# Binder design review: a putative bacterial metal chaperone

The target is a putative metal chaperone from bacteria.

Target sequence: MINNIEGFTSVSYETFEPFSLRKFQYFLDNQISQNVFRAKGILWFMESERKHIFHLSGKRFSLDDEEWTKEKSNKIVLIGKNLDHQTIKNQLSSCRFNSD

Starting binder: SEKLEALKKYLEILKSPKSFEELLEAIEEVNKEYEEFLKKEPNMNPYEYEFADKLADLAVYSEHYSKEEVEEKYEDLIKALEKAIENN

The two are predicted to dock like this:
């Protein structure tokens, strides 16, 4: 249960380009804001044929997998305090396999 | 308030679908509008936080869930939104 929280927002990102798993791990390890309380994602990594189901809560995350049944894409929503929307979208955009 | 008006609008959108496809479209529409609204008023009470969490869950995972699971979670989403409205 969370009391009234000023600064709380959500940030969505979606791309129809695959992520690099290594770049996404770097994002999680080094870039993601400590003020992200929840993240939920369906992720497409170039390195994997499978759909990955991502859930982050607090400081822990899980990553399950299953078969793709629809068009491959990356979709993620983050919820947290004082999130810089543009910075987060840029960080996630940099996870794309073909980003420079 | 602008917050209350926005939440009531989302409730109208979420109650309008007449098919499962329209239900999925409503989730996406509300998710996008709420994200934009929160840029202006980045603030949630506990009831609104529960709404936000359930909304994100469906916006991202509805393709992973069965139709029945989505429908059950959608009902819970509406209830959470109604509570957020009542407590705003």
């Amino acid at each position: 249960m969370i009391n009234n929280i000023e600064g709380f927002t959500s940030v969505s990102y979606e791309t129809f380009e695959p992520f690099s798993l290594r770049k996404f791990q770097y994002f999680l390890d080094n870039q993601i804001s400590q003020n992200v309380f929840r993240a939920k994602g369906i992720l497409w990594f170039m390195e994997s044929e499978r759909k990955h189901i991502f859930h982050l809560s607090g400081k822990r995350f899980s990553l399950d997998d299953e078969e793709w049944t629809k068009e491959k894409s990356n979709k993620i929503v983050l919820i947290g305090k004082n999130l810089d929307h543009q910075t987060i979208k840029n960080q996630l955009s940099s996870c794309r396999f073909n980003s420079d | 308030s602008e917050k209350l008006e926005a939440l009531k609008k989302y409730l109208e959108i979420l109650k309008s679908p007449k098919s499962f496809e329209e239900l999925l479209e409503a989730i996406e529409e509300v998710n996008k509008e709420y994200e934009e609204f929160l840029k202006k008023e980045p603030n949630m009470n506990p009831y609104e936080y529960e709404f936000a969490d359930k909304l994100a869950d469906l916006a991202v995972y509805s393709e992973h869930y069965s139709k029945e699971e989505v429908e059950e979670k959608y009902e819970d989403l509406i209830k959470a939104l109604e509570k957020a409205i009542e407590n705003n």

All structures and binding effects described here are computed predictions, not measurements.

## Glutamate in place of Ala56, lysine in place of Tyr61

With these substitutions, binding is expected to fall far below that of the starting binder, which remains the working design. In the binder's third helix, Ala56 rests against target Lys40 and Val77. Tyr61 covers target Lys40, Gly41, Ile42, Ile53 and His55, and hydrogen-bonds to the Phe54 backbone. The variant has no reliable modelled placement, so poor tolerance of charge at these packing sites is only an inference.

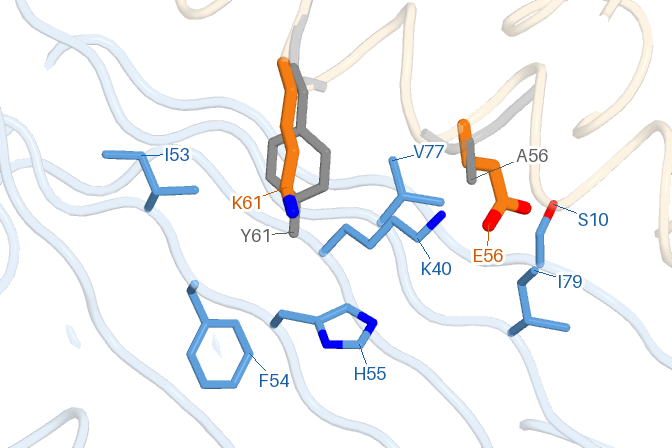
Binder Glu56 and Lys61 near target Lys40 and Ile53, with old side chains gray, new ones orange and target residues blue. The close-ups each come from a single predicted structure, whose polar contacts are dashed; the text follows the consensus of the predictions, so the two can differ.

## Glutamine in place of Asn31, isoleucine in place of Glu35

This variant is predicted to bind more strongly and becomes the working design. Both second-helix positions give up hydrogen bonds to target Ser12, and position 35 loses its salt bridge to target Lys89. Gln31 grazes target Val77, while Ile35 lies against target Ser10 and Ser12. These sparser contacts do not explain the gain.

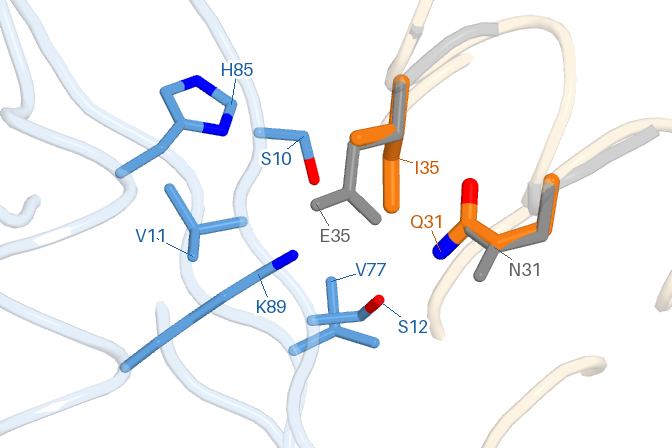
Binder Gln31 and Ile35 near target Ser10, Ser12 and Val77.

## Threonine in place of Ile35, leucine in place of Asn45

Were the binder to take on this pair, predicted binding would hardly change, so neither is kept. The smaller Thr35 retains target Ser10 but loses Ser12. Loop residue 45 merely trades a glancing contact with target Ile5 for one with Asn4.

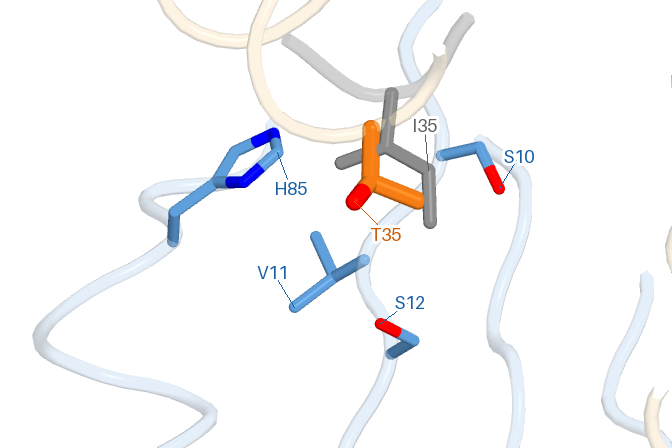
Binder Thr35 in place of isoleucine, near target Ser10 and Ser12.

## Phenylalanine in place of Ala52, arginine in place of His64

These substitutions appear inconsequential for modelled binding and are set aside. Phe52 reaches target Phe8, Ser10 and Ile79, where alanine only skimmed Ile79. Arg64 turns a hydrogen bond with target Glu66 into a salt bridge and adds target Ile42. Packing lost at binder Ile35, Leu38 and Tyr49 may offset these gains.

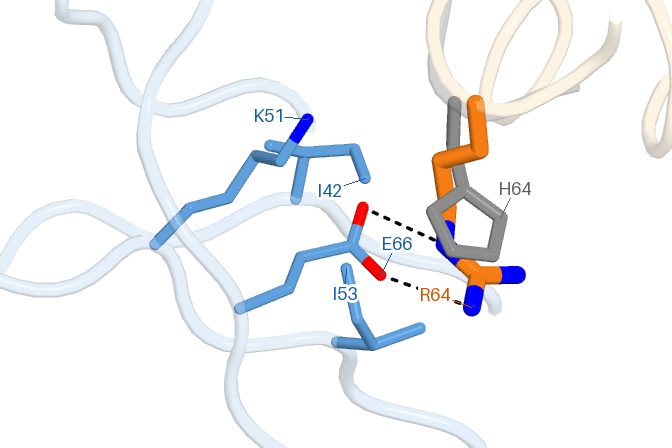
Binder Arg64 in place of histidine, near target Ile42, Ile53 and Glu66.

## Glutamine in place of Pro42, glutamate in place of Asp53

This variant is expected to bind on par with the working design, which stands. Gln42 preserves the loop's backbone hydrogen bonds to target Gly7 and Phe8 and adds contact with Thr9. The longer Glu53 keeps the salt bridge to target Lys40 and reaches Ile79, but loses the bridge to Arg38.

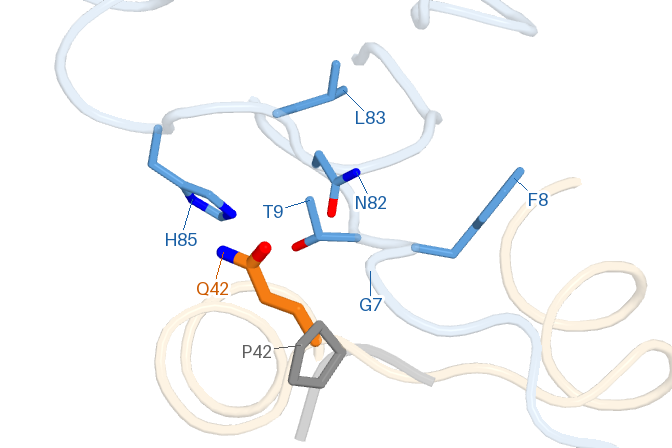
Binder Gln42 in place of proline, near target Gly7, Phe8 and Thr9.

## Serine in place of Pro42, lysine in place of His64

The prediction here is essentially unaltered binding, and the pair is dropped. Ser42 holds the backbone bond to target Gly7 but not Phe8. Lys64 stays against target Ile53 and releases Glu66. A new salt bridge from binder Glu63 to target Lys51 may compensate.

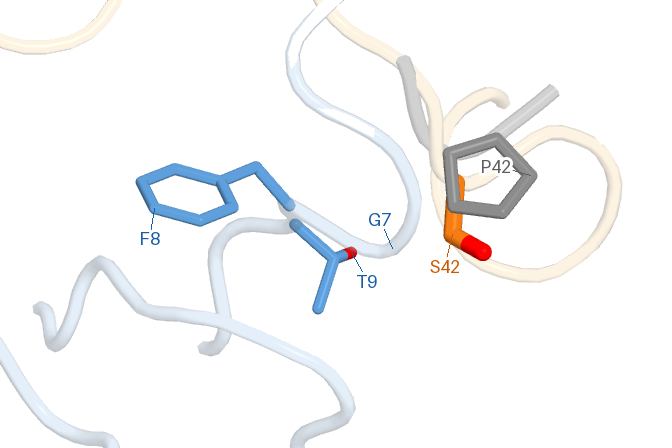
Binder Ser42 in place of proline, near target Gly7 and Phe8.

## Phenylalanine in place of Leu38, glutamate in place of Asn43

With this pair, binding is expected to decrease, so the working design stays. Leu38 sits against target Thr9, whereas Phe38 only brushes Phe8 and Thr9, perhaps because the rigid ring fits less well. Glu43 retains target Glu6 and adds a hydrogen bond to Asn4, but brings two acids together. Either substitution could be responsible.

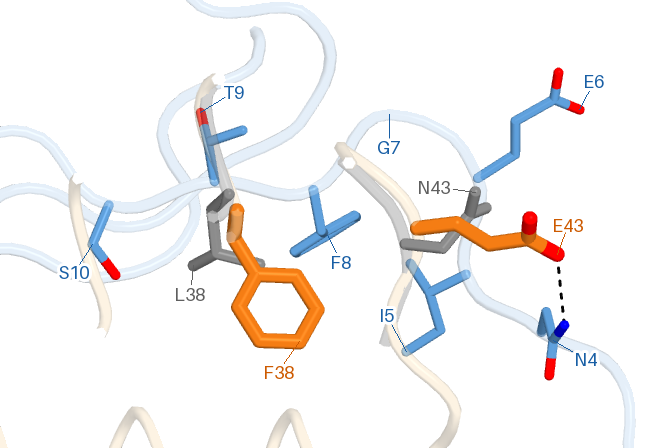
Binder Phe38 and Glu43 near target Asn4, Glu6 and Thr9.

## Proline in place of Asn43, arginine in place of Glu63

This design is predicted to bind far less strongly and is discarded. Position 43 moves from target Glu6 to Phe8, and the neighboring binder residues lose backbone bonds to target Gly7 and Ile5, suggesting that proline distorts the loop. Arg63 also puts a positive charge beside target Lys70, which glutamate touched only lightly.

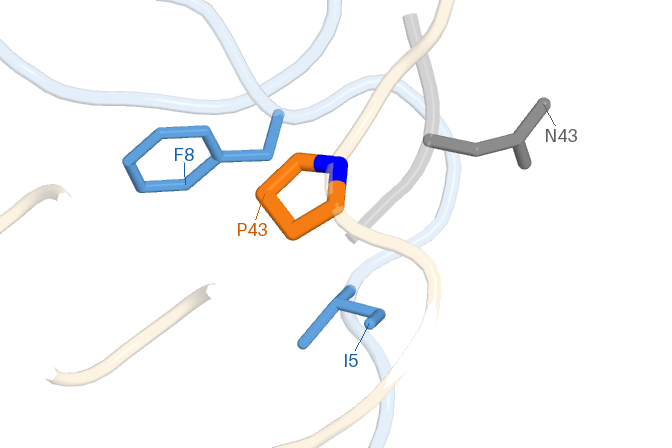
Binder Pro43 near target Ile5 and Phe8, with the old binder laid onto the new pose.

## Glutamate in place of Ala56, tryptophan in place of Val60

Adopting these substitutions would bring a large predicted loss of binding, so neither is kept. Binder Ala56 and Val60 share target Lys40 and Val77, with Val60 also against Gly41. Larger side chains may hold the helix off this strand surface, but the modelled complex is too uncertain to show it.

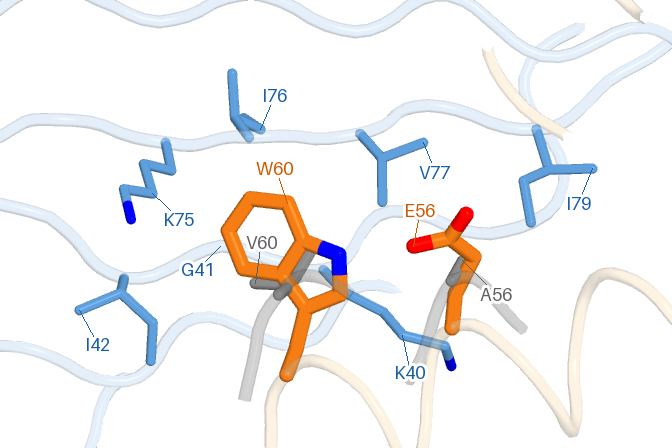
Binder Glu56 and Trp60 near target Lys40, Gly41 and Val77.

## Glutamate in place of Asp53, tyrosine in place of Val60

This pair appears severely detrimental to computed binding and is dropped. Tyr60 leaves target Lys40 and Gly41 to lie along Lys75, Ile76 and Val77. Binder Ala56 loses target Val77, and binder Glu28 loses its bridge to target Lys75. Glu53 again gives up the bridge to target Arg38, but that was tolerated earlier, making tyrosine's bulk the likelier cause.

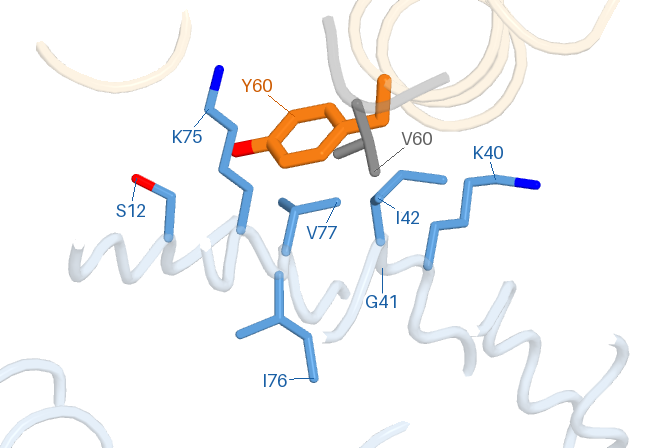
Binder Tyr60 in place of valine, near target Lys40, Lys75 and Val77.

## Leucine in place of Gln31, lysine in place of His64

Predicted binding is on par with the working design, which is retained. Leu31, like glutamine, scarcely reaches target Val77, so its hydrophobicity seems to add little. Lys64 again loses target Glu66 while binder Glu63 pairs with target Lys51.

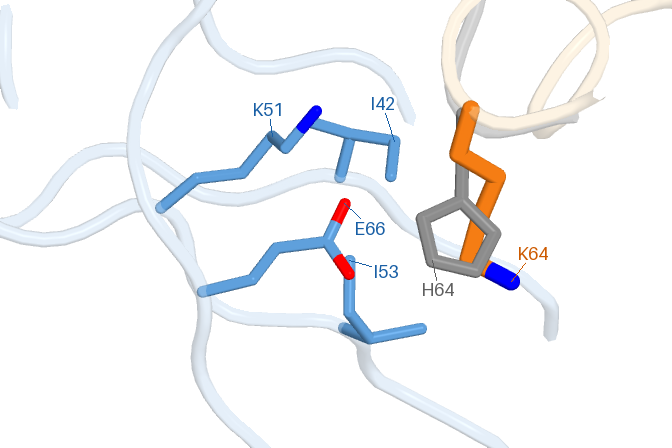
Binder Lys64 in place of histidine, near target Lys51, Ile53 and Glu66.

## Histidine in place of Pro42, tyrosine in place of Glu63

The computed result is about the same binding, and neither substitution carries forward. His42 keeps the backbone bond to target Gly7 but not Phe8, another sign that this position accepts varied side chains. Tyr63 makes fuller contact with target Lys70 without adding positive charge.

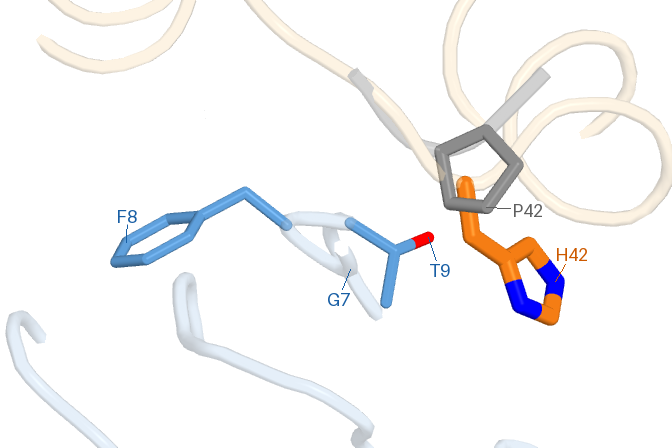
Binder His42 in place of proline, near target Gly7 and Phe8.

## Leucine in place of Ile35, tryptophan in place of Ala59

Binding is expected to stay level, leaving the working design unchanged. Leu35 adds target Val11. Trp59 keeps the backbone hydrogen bond to target Lys75 and spreads across Ser12, Lys75 and Val77. Binder Glu28 loses its salt bridge to that lysine, possibly cancelling the extra packing.

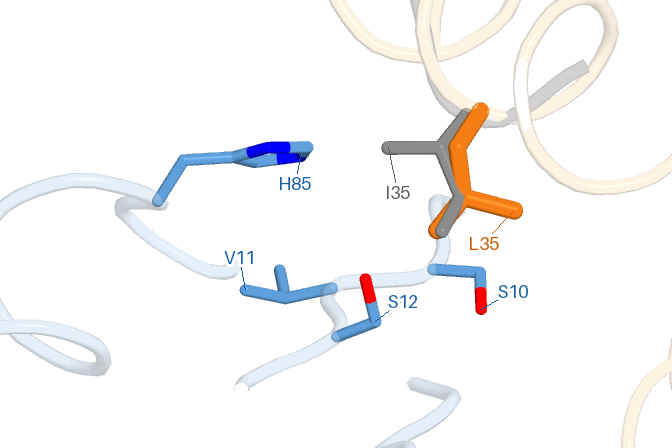
Binder Leu35 in place of isoleucine, near target Ser10, Val11 and Ser12.

## Glycine in place of Tyr49, serine in place of Ala56

This variant is modelled to bind far less strongly and is discarded. Gly49 loses the ring that lay against target Phe8 and Ile79, and may also loosen the helix. Ser56 hydrogen-bonds to target Lys40 instead of packing against it, while binder Asp57 loses its bridge to that lysine. The two effects cannot be separated.

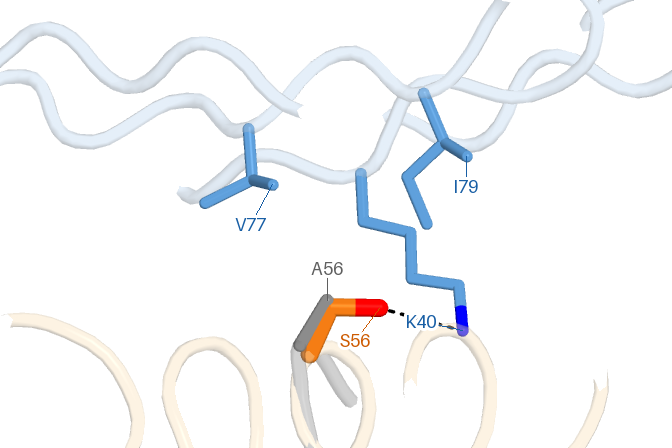
Binder Ser56 in place of alanine, near target Lys40 and Val77.

## Glutamate in place of both Ile35 and Lys39

Were the binder to take on both glutamates, predicted binding would improve, and this becomes the working design. Glu35 restores the original hydrogen bonds to target Ser12. Glu39 still rests on target His85 but removes a like-charge pairing with Lys89. Binder Gln31 now hydrogen-bonds to target Ser10 and settles against Val77. Better polar pairing and less repulsion may both contribute.

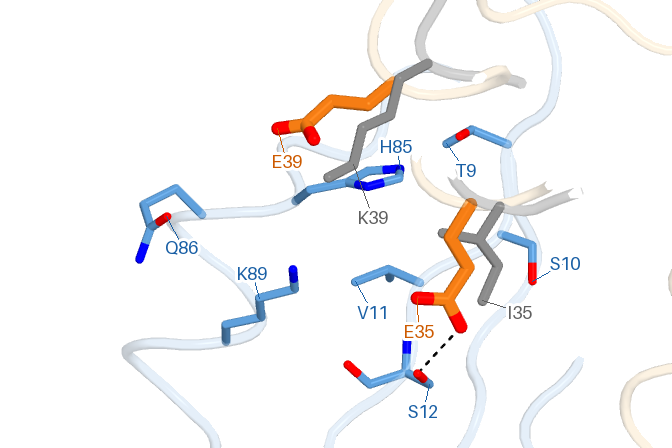
Binder Glu35 and Glu39 near target Ser12, His85 and Lys89.

## Leucine in place of Met44, arginine in place of Glu63

These substitutions appear highly detrimental to predicted binding and are dropped. Leu44 keeps target Phe8 and gains a backbone bond to Ile5, but loses Thr9. Binder Asn43 also loses its backbone bond to target Phe8. Arg63 again faces target Lys70, making repulsion a plausible cause, although both designs containing it also alter the loop.

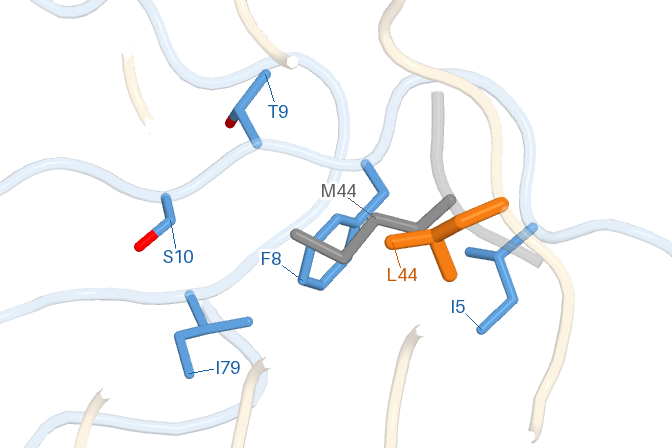
Binder Leu44 in place of methionine, near target Ile5, Phe8 and Thr9.

## Glycine in place of Asn43, arginine in place of His64

This variant is expected to show stronger binding than the working design and replaces it. Gly43 keeps the backbone bond to target Phe8, while the loop gains a bond to target Asn4 and loses one to Gly7. Arg64 exchanges the hydrogen bond to target Glu66 for a salt bridge and lies across Ile42 and Ile53. Since it brought no gain alongside Phe52, arginine cannot take sole credit.

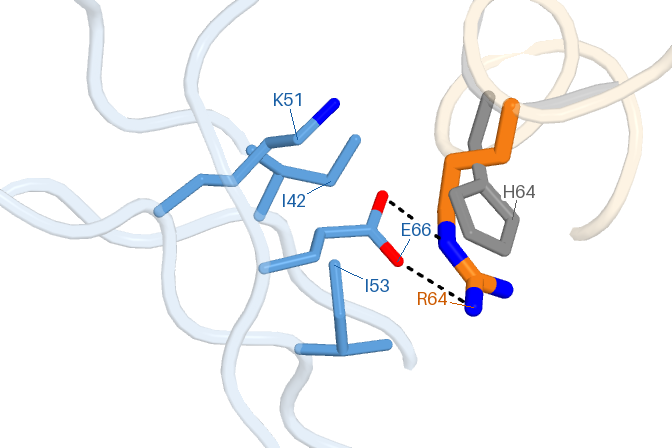
Binder Arg64 in place of histidine, near target Ile42, Ile53 and Glu66.

## Aspartate in place of Glu39, lysine in place of Arg64

The prediction is essentially unaltered binding, so the working design stands. Asp39 still meets target His85, and Lys64 preserves the contacts with target Ile42, Ile53 and Glu66. Here, conserving each charge seems sufficient.

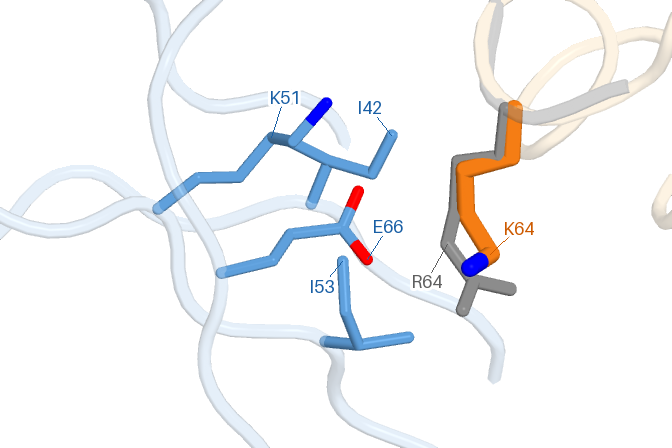
Binder Lys64 in place of arginine, near target Ile42, Ile53 and Glu66.

## The resulting binder and the target's preferences

The best design carries Gln31, Glu39, Gly43 and Arg64, with the original Glu35 restored. It is predicted to bind far better than the starting binder, through a confidently modelled interface.

Final binder: SEKLEALKKYLEILKSPKSFEELLEAIEEVQKEYEEFLEKEPGMNPYEYEFADKLADLAVYSERYSKEEVEEKYEDLIKALEKAIENN

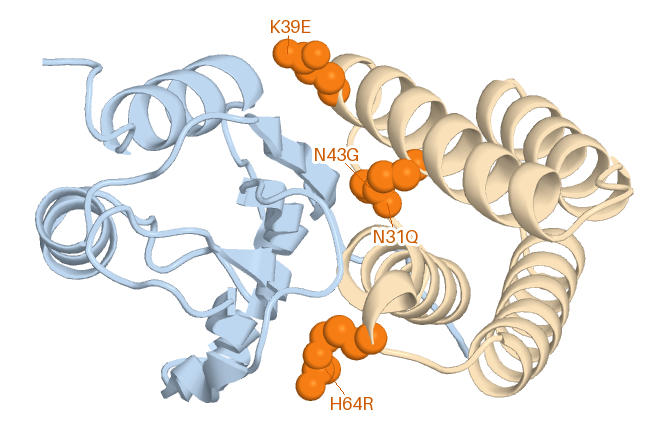
The final complex, with the target pale blue, the binder pale orange and side chains that differ from the start as orange spheres.

On the binder's third helix, the predictions favor small nonpolar residues at 56 and 60 against target Lys40 and Val77. Tyrosines flank them, with 49 on target Phe8 and Ile79, and 61 on target Ile42 and Ile53. They also favor complementary charges: acids at 53 for target Arg38 and Lys40 and at 63 for target Lys51 and Lys70, and arginine or lysine at 64 for target Glu66.

On the second helix, the favored arrangement has Glu28 facing target Lys75, Gln31 and Glu35 hydrogen-bonding to target Ser10 and Ser12, Leu38 on target Thr9, and an acid at 39 beside target His85. The loop works largely through its backbone, with latitude at 42, glycine at 43, and Met44 against target Phe8 and Thr9.

The predictions argue against aromatic bulk at binder position 60, polar or charged residues at 56, arginine at 63, removing the ring at 49, and disturbing the loop with Pro43 or Leu44. Phe38 with Glu43 is also disfavored. Each caution rests on paired substitutions, so the role of any single residue remains an inference.